# Interface mutations in a minibinder against a bacterial ester cyclase

Target, a bacterial ester cyclase: MSAEANKAVVRRAYLDGMNNRDLSIIDEVFASGYVVYYPDMEPIHGRDAAKEAIAAFLDAFPDIVFKIEDQIAEGNKVVTRWTAIGTHSGDFRGFPKKGTVIPATGRKVNFRATDIYLIEDGQIQVEWNTLENMELMHQLGMVSQTQR

Starting binder: MFFFLEFFILLLLAAITQYFEKQPNLSEEAKKVKEEALSLARIVGNGKGKNFSSKYLIDKAEEIYDKYIKIKKRRQ

Here is the predicted structure of the unmutated complex.
Amino acid sequence: MSAEANKAVVRRAYLDGMNNRDLSIIDEVFASGYVVYYPDMEPIHGRDAAKEAIAAFLDAFPDIVFKIEDQIAEGNKVVTRWTAIGTHSGDFRGFPKKGTVIPATGRKVNFRATDIYLIEDGQIQVEWNTLENMELMHQLGMVSQTQR
Amino acid sequence: MFFFLEFFILLLLAAITQYFEKQPNLSEEAKKVKEEALSLARIVGNGKGKNFSSKYLIDKAEEIYDKYIKIKKRRQ
């Protein structure tokens, strides 16, 4: 597929899937064997596990909106910089294990990440994710310390 | 996909910390759990050069969550 077609696959995941709350898009644009890698952490395997996590995230942040800031594509790889803005107004269930409930905090978030996507046969096969952790910690109030 | 371990751990620790910040009279036990949550959050957010496994971070977060739940259940 062309670089523009590969960018469009990724845009569909964010705009149609996430922003429009249509999780059937995840089944269309992610490969069943999808895997995501993080720096310094073990990969997460499987489209079904990812879809479950996305659903839980959208329940926790019902007003979250993703904005694509930039996209670069070469060959079958797409780099996407994005921003997500929303409010933690719902409970987040099922992490770190089944039965865990992260209660709504009311905190507003505005966080960014850079992802590299590998596209084959019109589907996302692999993702490499890098989150800006310090920005998120400030927004969740985790940088405030007792010595302050 | 936008879900990553660090995000979930930070969100959990923020929720635990905020729960205790809203309580009027924290026991010494509750204060300690809150401090453990803040300490782990700093490790997750600042410890990119440290050799912590995903399992270690998840296990620590689960320990803190279990302590928080026990305290929360007693306070009803």

All structures and outcomes below were computed, with each effect judged at the predicted interface rather than measured.

## 1. F3P/F8L

F3P/F8L raised predicted affinity and became the working design. In the binder's N-terminal loop, F3 had contacted target A53 and I54 and formed a backbone hydrogen bond to Y38. Proline, which lacks a backbone NH, lay against target F57 instead, and binder F2 took over the bond as the binder repositioned. In helix 1, L8 retained its predecessor's hydrophobic contacts with target F92 and F95. Neither mutation was tested alone.

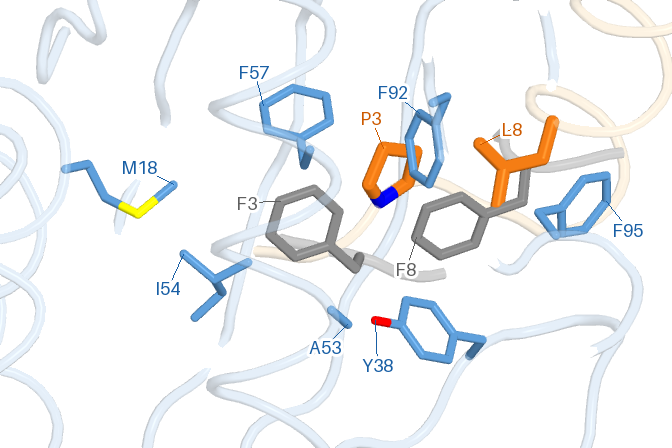
F3P/F8L with target Y38, F57, F92 and F95, showing old side chains in gray, new ones in orange and target residues in blue. Dashes in these pictures mark polar contacts in a single prediction; only those that persist from model to model count as bonds in the text.

## 2. G47I/E62D

G47I/E62D left predicted affinity about the same. Binder loop position 47 remained marginal to the interface. In helix 3, D62 exchanged the glutamate's packing against target P96 and K97 for a salt bridge to K97, while binder L5 and I9 lost target F95. The working design was retained.

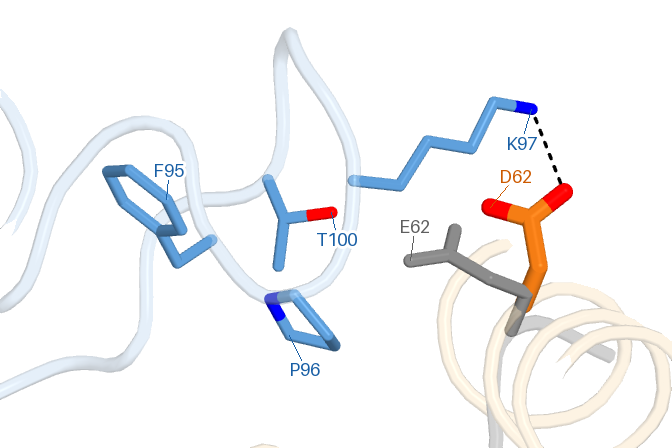
E62D near target P96 and K97.

## 3. R42N

R42N had no appreciable effect on predicted affinity and was not kept. The arginine in binder helix 2 had only grazed target G141, and asparagine only grazed M137, suggesting a peripheral position.

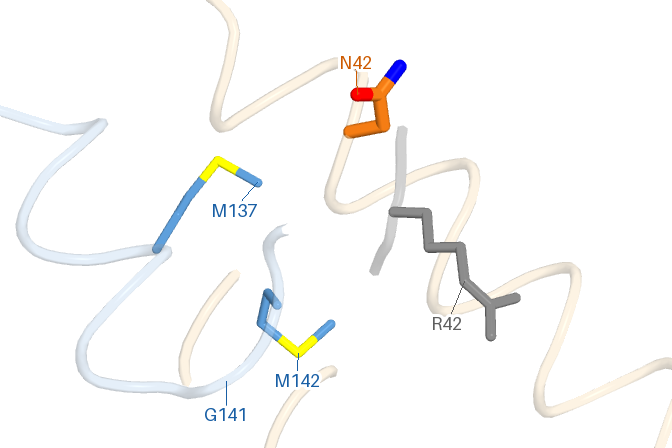
R42N near target M137, G141 and M142.

## 4. F4M/F7E

Predicted affinity was far lower with F4M/F7E, which was discarded. In the binder loop, M4 kept target Y38 and N129 but lost P39 and L131. Helix 1 residue F7 had sat among target F61, V109, F111, L136 and L140, whereas glutamate reached only F111 and L131. Placing a charge in this hydrophobic pocket was probably costly, although it was not tested separately.

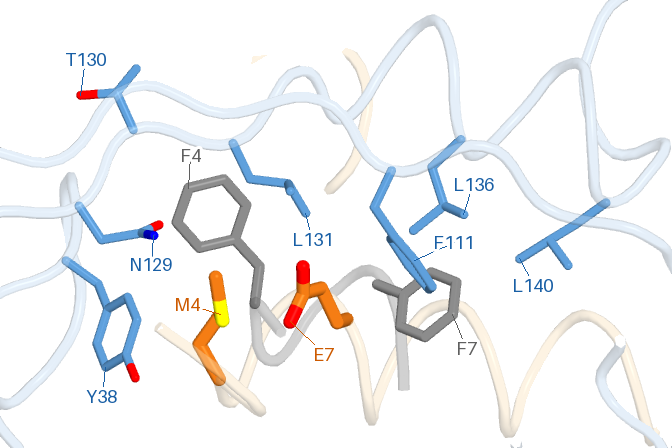
F4M/F7E with target Y38, F111, L131, L136 and L140.

## 5. L13A

L13A was expected to help binding and entered the working design. The helix 1 leucine had lacked a consistent partner, but alanine met target M142. The binder resettled, with L11 gaining target F92 and L140 while F7 and L10 lost L140. The smaller, helix-favoring side chain may have allowed a better fit.

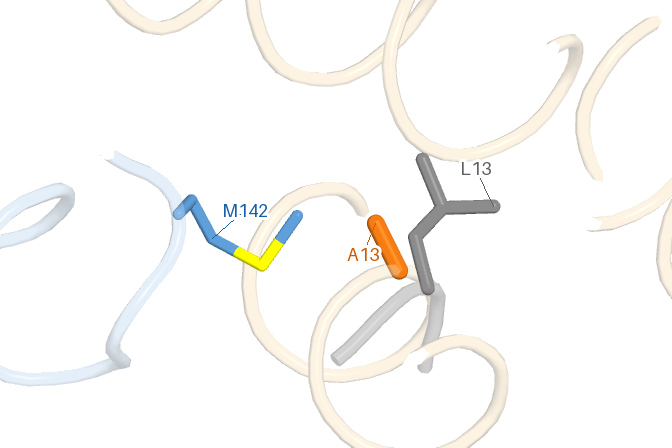
L13A beside target M142.

## 6. R42N

On the updated working design, R42N again left predicted affinity essentially unchanged and was set aside. Both side chains merely brushed target M137, with asparagine also approaching Q145.

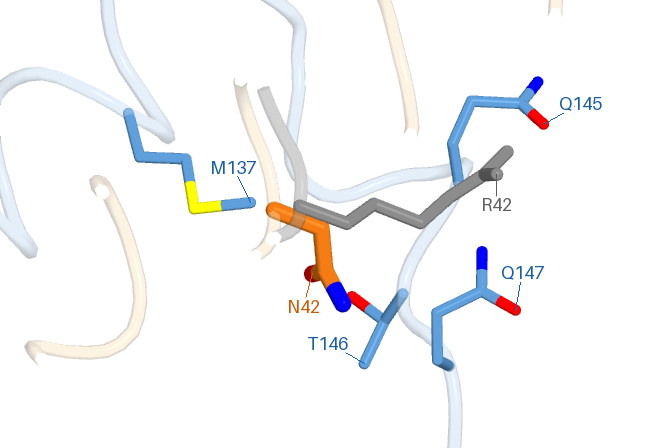
R42N near target M137 and Q145.

## 7. K22S/R42N

K22S/R42N made little difference to predicted affinity and was not adopted. Neither lysine nor serine at position 22 of binder helix 1 engaged the target consistently, and position 42 stayed at the fringe of target M137.

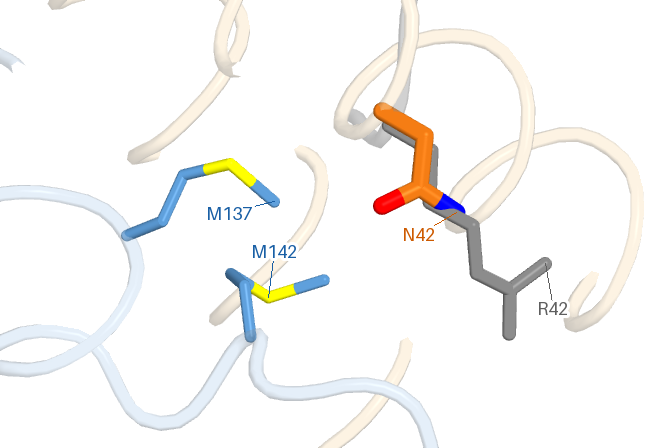
R42N near target M137 and M142.

## 8. E6A/A14T/A61V/Y65R

E6A/A14T/A61V/Y65R was expected to hurt binding severely and was rejected. In helix 1, A6 removed a like-charge pairing with target D40, but T14 loosened contact with target M142. In helix 3, V61 lost target F95, and R65 gave up the tyrosine's packing against target P96 and T100 and its hydrogen bond to the V101 backbone. Binder L5, L8 and I9 also lost F95. Broad withdrawal from this target loop plausibly outweighed any electrostatic relief.

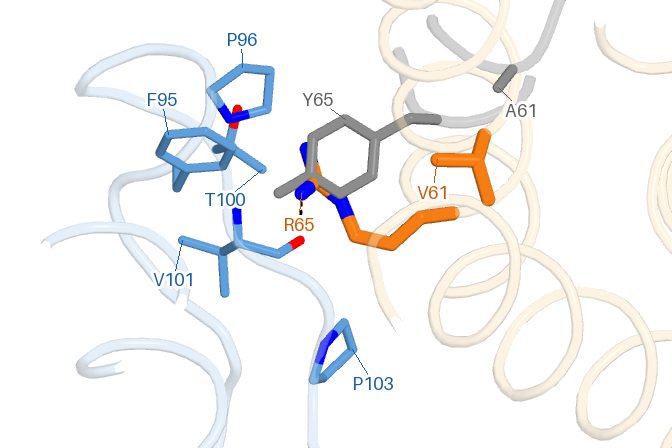
Y65R and A61V with target F95, P96, T100 and V101.

## 9. M1Y/L8M/L11H/L12M

Predicted affinity fell with M1Y/L8M/L11H/L12M, leaving the working design in place. Binder M1 had nestled among target Y14, M18, F30 and Y117, with backbone hydrogen bonds to D115 and E127. Tyrosine held none of these, perhaps being too bulky. In helix 1, M8 and M12 preserved the leucines' contacts, while the more polar H11 lost target I102. The displaced terminus was a likely, though unisolated, cause.

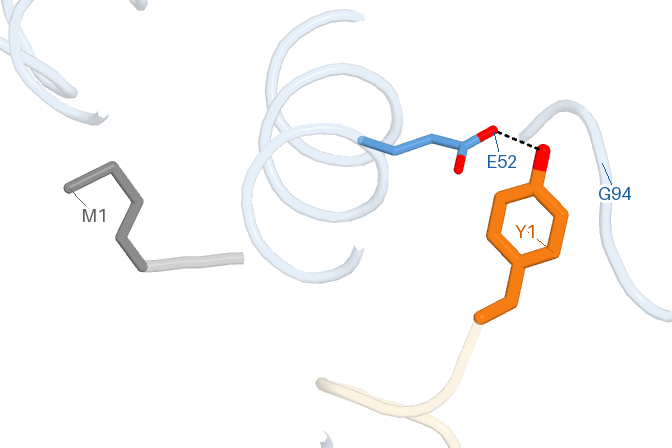
M1Y, with the old binder overlaid on the new pose and target E52 and G94 drawn.

## 10. A15Q/S54D

A15Q/S54D lowered predicted affinity sharply and was dropped. In helix 1, Q15 extended beyond the alanine's partner, target P103, to I102 and T105. In helix 3, S54 had skimmed target D40, M41 and E42. Aspartate hydrogen-bonded to the E42 backbone but brought like charges together. Repulsion or crowding may have contributed, and binder Y65 lost its bond to target V101.

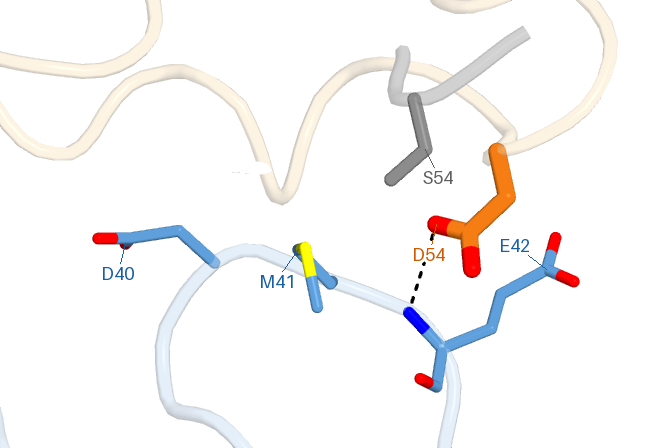
S54D with target D40, M41 and E42.

## 11. A15I/A41M/N46M/I58F

A15I/A41M/N46M/I58F also gave much lower predicted affinity and was rejected. Binder I15 traded target P103 for T105. In helix 2, binder M41 engaged target M142 more closely than alanine had, while M46 stayed peripheral. Helix 3 residue F58 reached target F95, which binder L5 and I9 lost. The added bulk may have displaced existing packing.

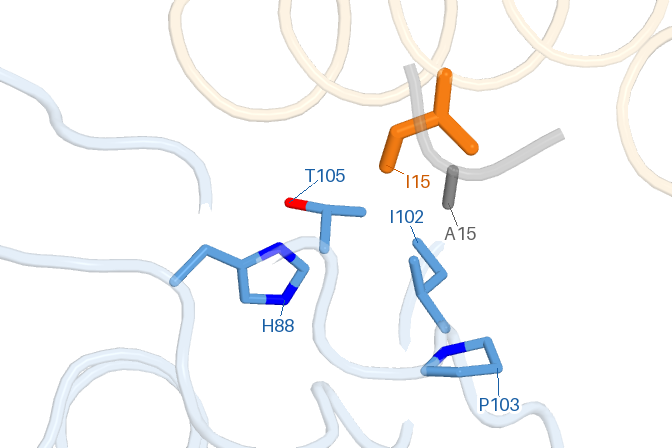
A15I with target I102, P103 and T105.

## 12. F2Q/I9P

F2Q/I9P was expected to weaken binding and was not retained. Binder F2 had filled a hydrophobic site formed by target V36, I44, A50, A53 and I54, of which the polar glutamine kept only I54. P9 lost the isoleucine's contact with target F95 and may have distorted helix 1. Either could explain the decline.

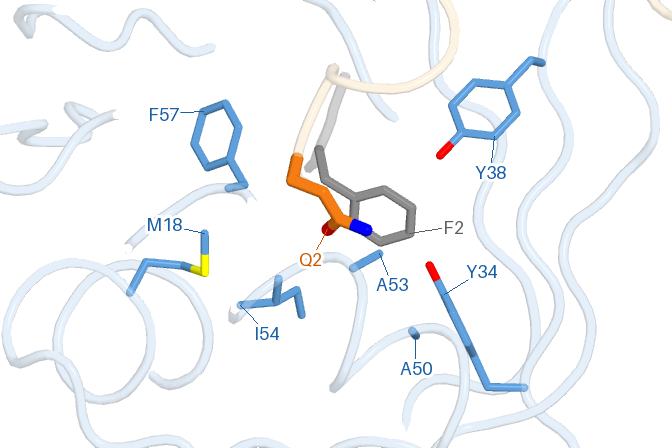
F2Q with target A50, A53 and I54.

## 13. E6F

Predicted affinity hardly moved with E6F, and the working design stood. The mutation replaced an acid next to target D40 with a ring against target M41, L131 and N133. Binder F2 meanwhile lost target A53 and I54, and L12 lost P96, possibly offsetting the gain.

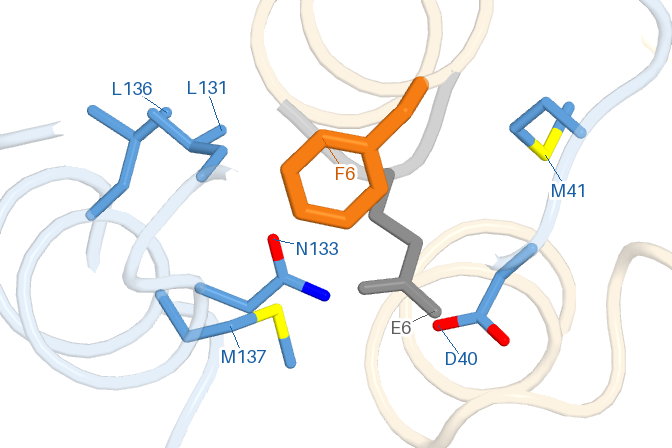
E6F with target D40, M41, L131 and N133.

## 14. P3M/L11I

P3M/L11I reduced predicted affinity and was discarded. Binder M3 contacted target A53 instead of the proline's partner, F57. I11 kept target F61 and L140 but lost H88, F92 and I102. Isoleucine's branching near the backbone may have suited this pocket poorly, though the loop mutation could also have mattered.

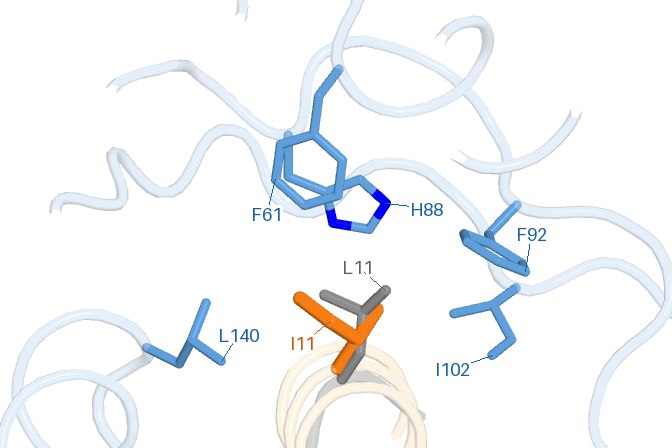
L11I with target F61, H88, F92, I102 and L140.

## 15. F4G/E6F/I58R/R75N

Predicted affinity was higher with F4G/E6F/I58R/R75N, which became the working design. G4 gave up the ring's packing against target Y38 and L131. F6 removed the like-charge pairing with target D40 and formed a backbone hydrogen bond to it, while binder L5 also gained contact with D40. In helix 3, R58 lay only loosely near the target, and position 75 remained unengaged. Because E6F alone had been neutral, the other mutations presumably mattered, perhaps with glycine letting the backbone approach D40.

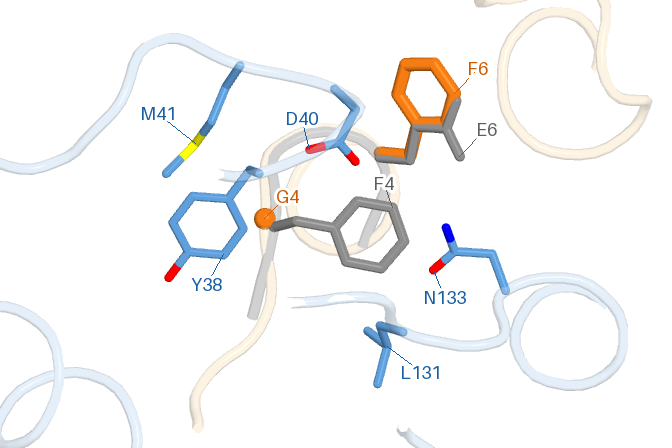
F4G/E6F with target Y38, D40, M41 and L131.

## 16. G4A/A13K/Q18S/D66N

G4A/A13K/Q18S/D66N was expected to hurt binding and was not kept. Binder A4 gained packing against target Y38, and K13 hydrogen-bonded to the backbone of target L140 and G141. However, S18 in helix 1 lost the glutamine's hydrogen bond to the target T105 backbone, and N66 in helix 3 lost the aspartate's salt bridge to target K97. Binder M1 and F2 also shed contacts, so no single cause emerged.

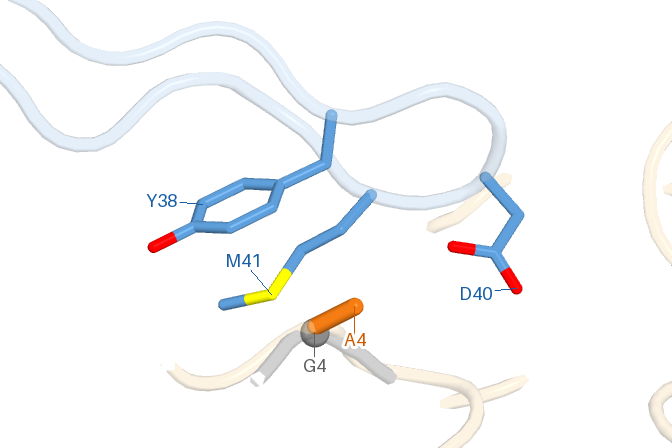
G4A with target Y38, D40 and M41.

## 17. N46H

N46H was neutral for predicted affinity and was not adopted. Histidine in binder helix 2 rested against target M137, which asparagine had only skimmed, but this extra contact apparently counted for little.

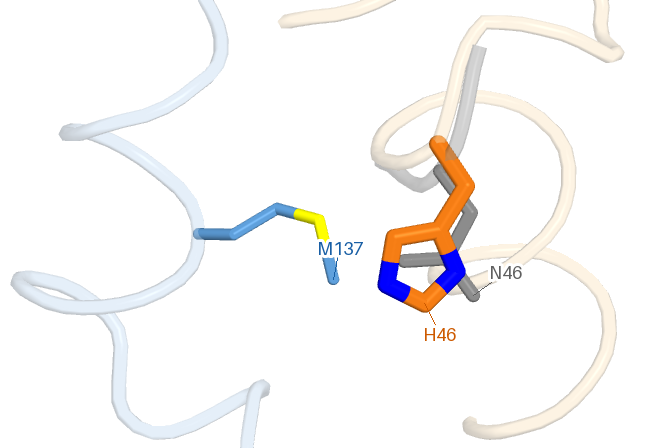
N46H beside target M137.

## 18. L11W

With L11W, predicted affinity stayed about level, and leucine was retained. Tryptophan kept target F61, H88 and L140, exchanging F92 and I102 for V109. The pocket thus appeared to accept a larger hydrophobic side chain without rewarding it.

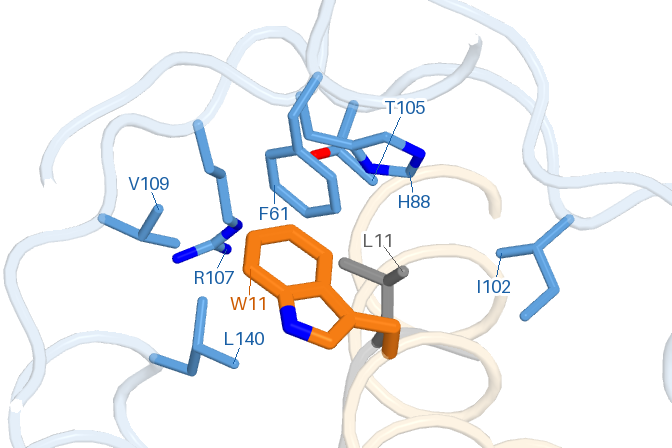
L11W with target F61, H88, I102, V109 and L140.

## Final design

Candidate 15 was the best overall, carrying F3P/F4G/E6F/F8L/L13A/I58R/R75N. It had a confidently modelled interface and far higher predicted affinity than the starting binder.

Final binder: MFPGLFFLILLLAAAITQYFEKQPNLSEEAKKVKEEALSLARIVGNGKGKNFSSKYLRDKAEEIYDKYIKIKKRNQ

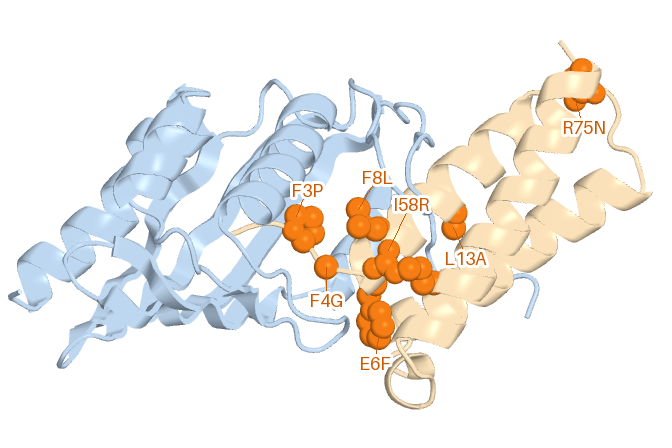
The final complex, with the target in pale blue, the binder in pale orange and side chains differing from the start as orange spheres.

## What the predictions favored

The predictions favored a hydrophobic N-terminal loop and first helix, although most evidence came from combined mutations. Binder M1 sat among target Y14, M18, F30 and Y117, with its backbone bonded to D115 and E127. F2 supplied an aromatic ring near target I44, A50 and I54, and P3 lay against target F57. With glycine at position 4, the backbone of L5 and F6 bonded to target D40.

Along helix 1, the favored designs had an aromatic residue at position 7 against target F61, F111 and L136, and leucine or tryptophan at 11 against F61, H88 and L140. Aliphatic residues at 5, 8, 9 and 12 covered target F95, and alanine suited position 13. Binder Q18 bonded to target T105, Y65 rested on P96 and T100, and D66 paired with K97.

Changes to avoid, each seen only in combination, included tyrosine at binder position 1, polar or charged residues at 2 and 7, proline at 9, histidine or isoleucine at 11, larger residues at 15, and an acid at 54 beside target E42. The substitutions tried at positions 22, 42, 46 and 47 offered no predicted advantage.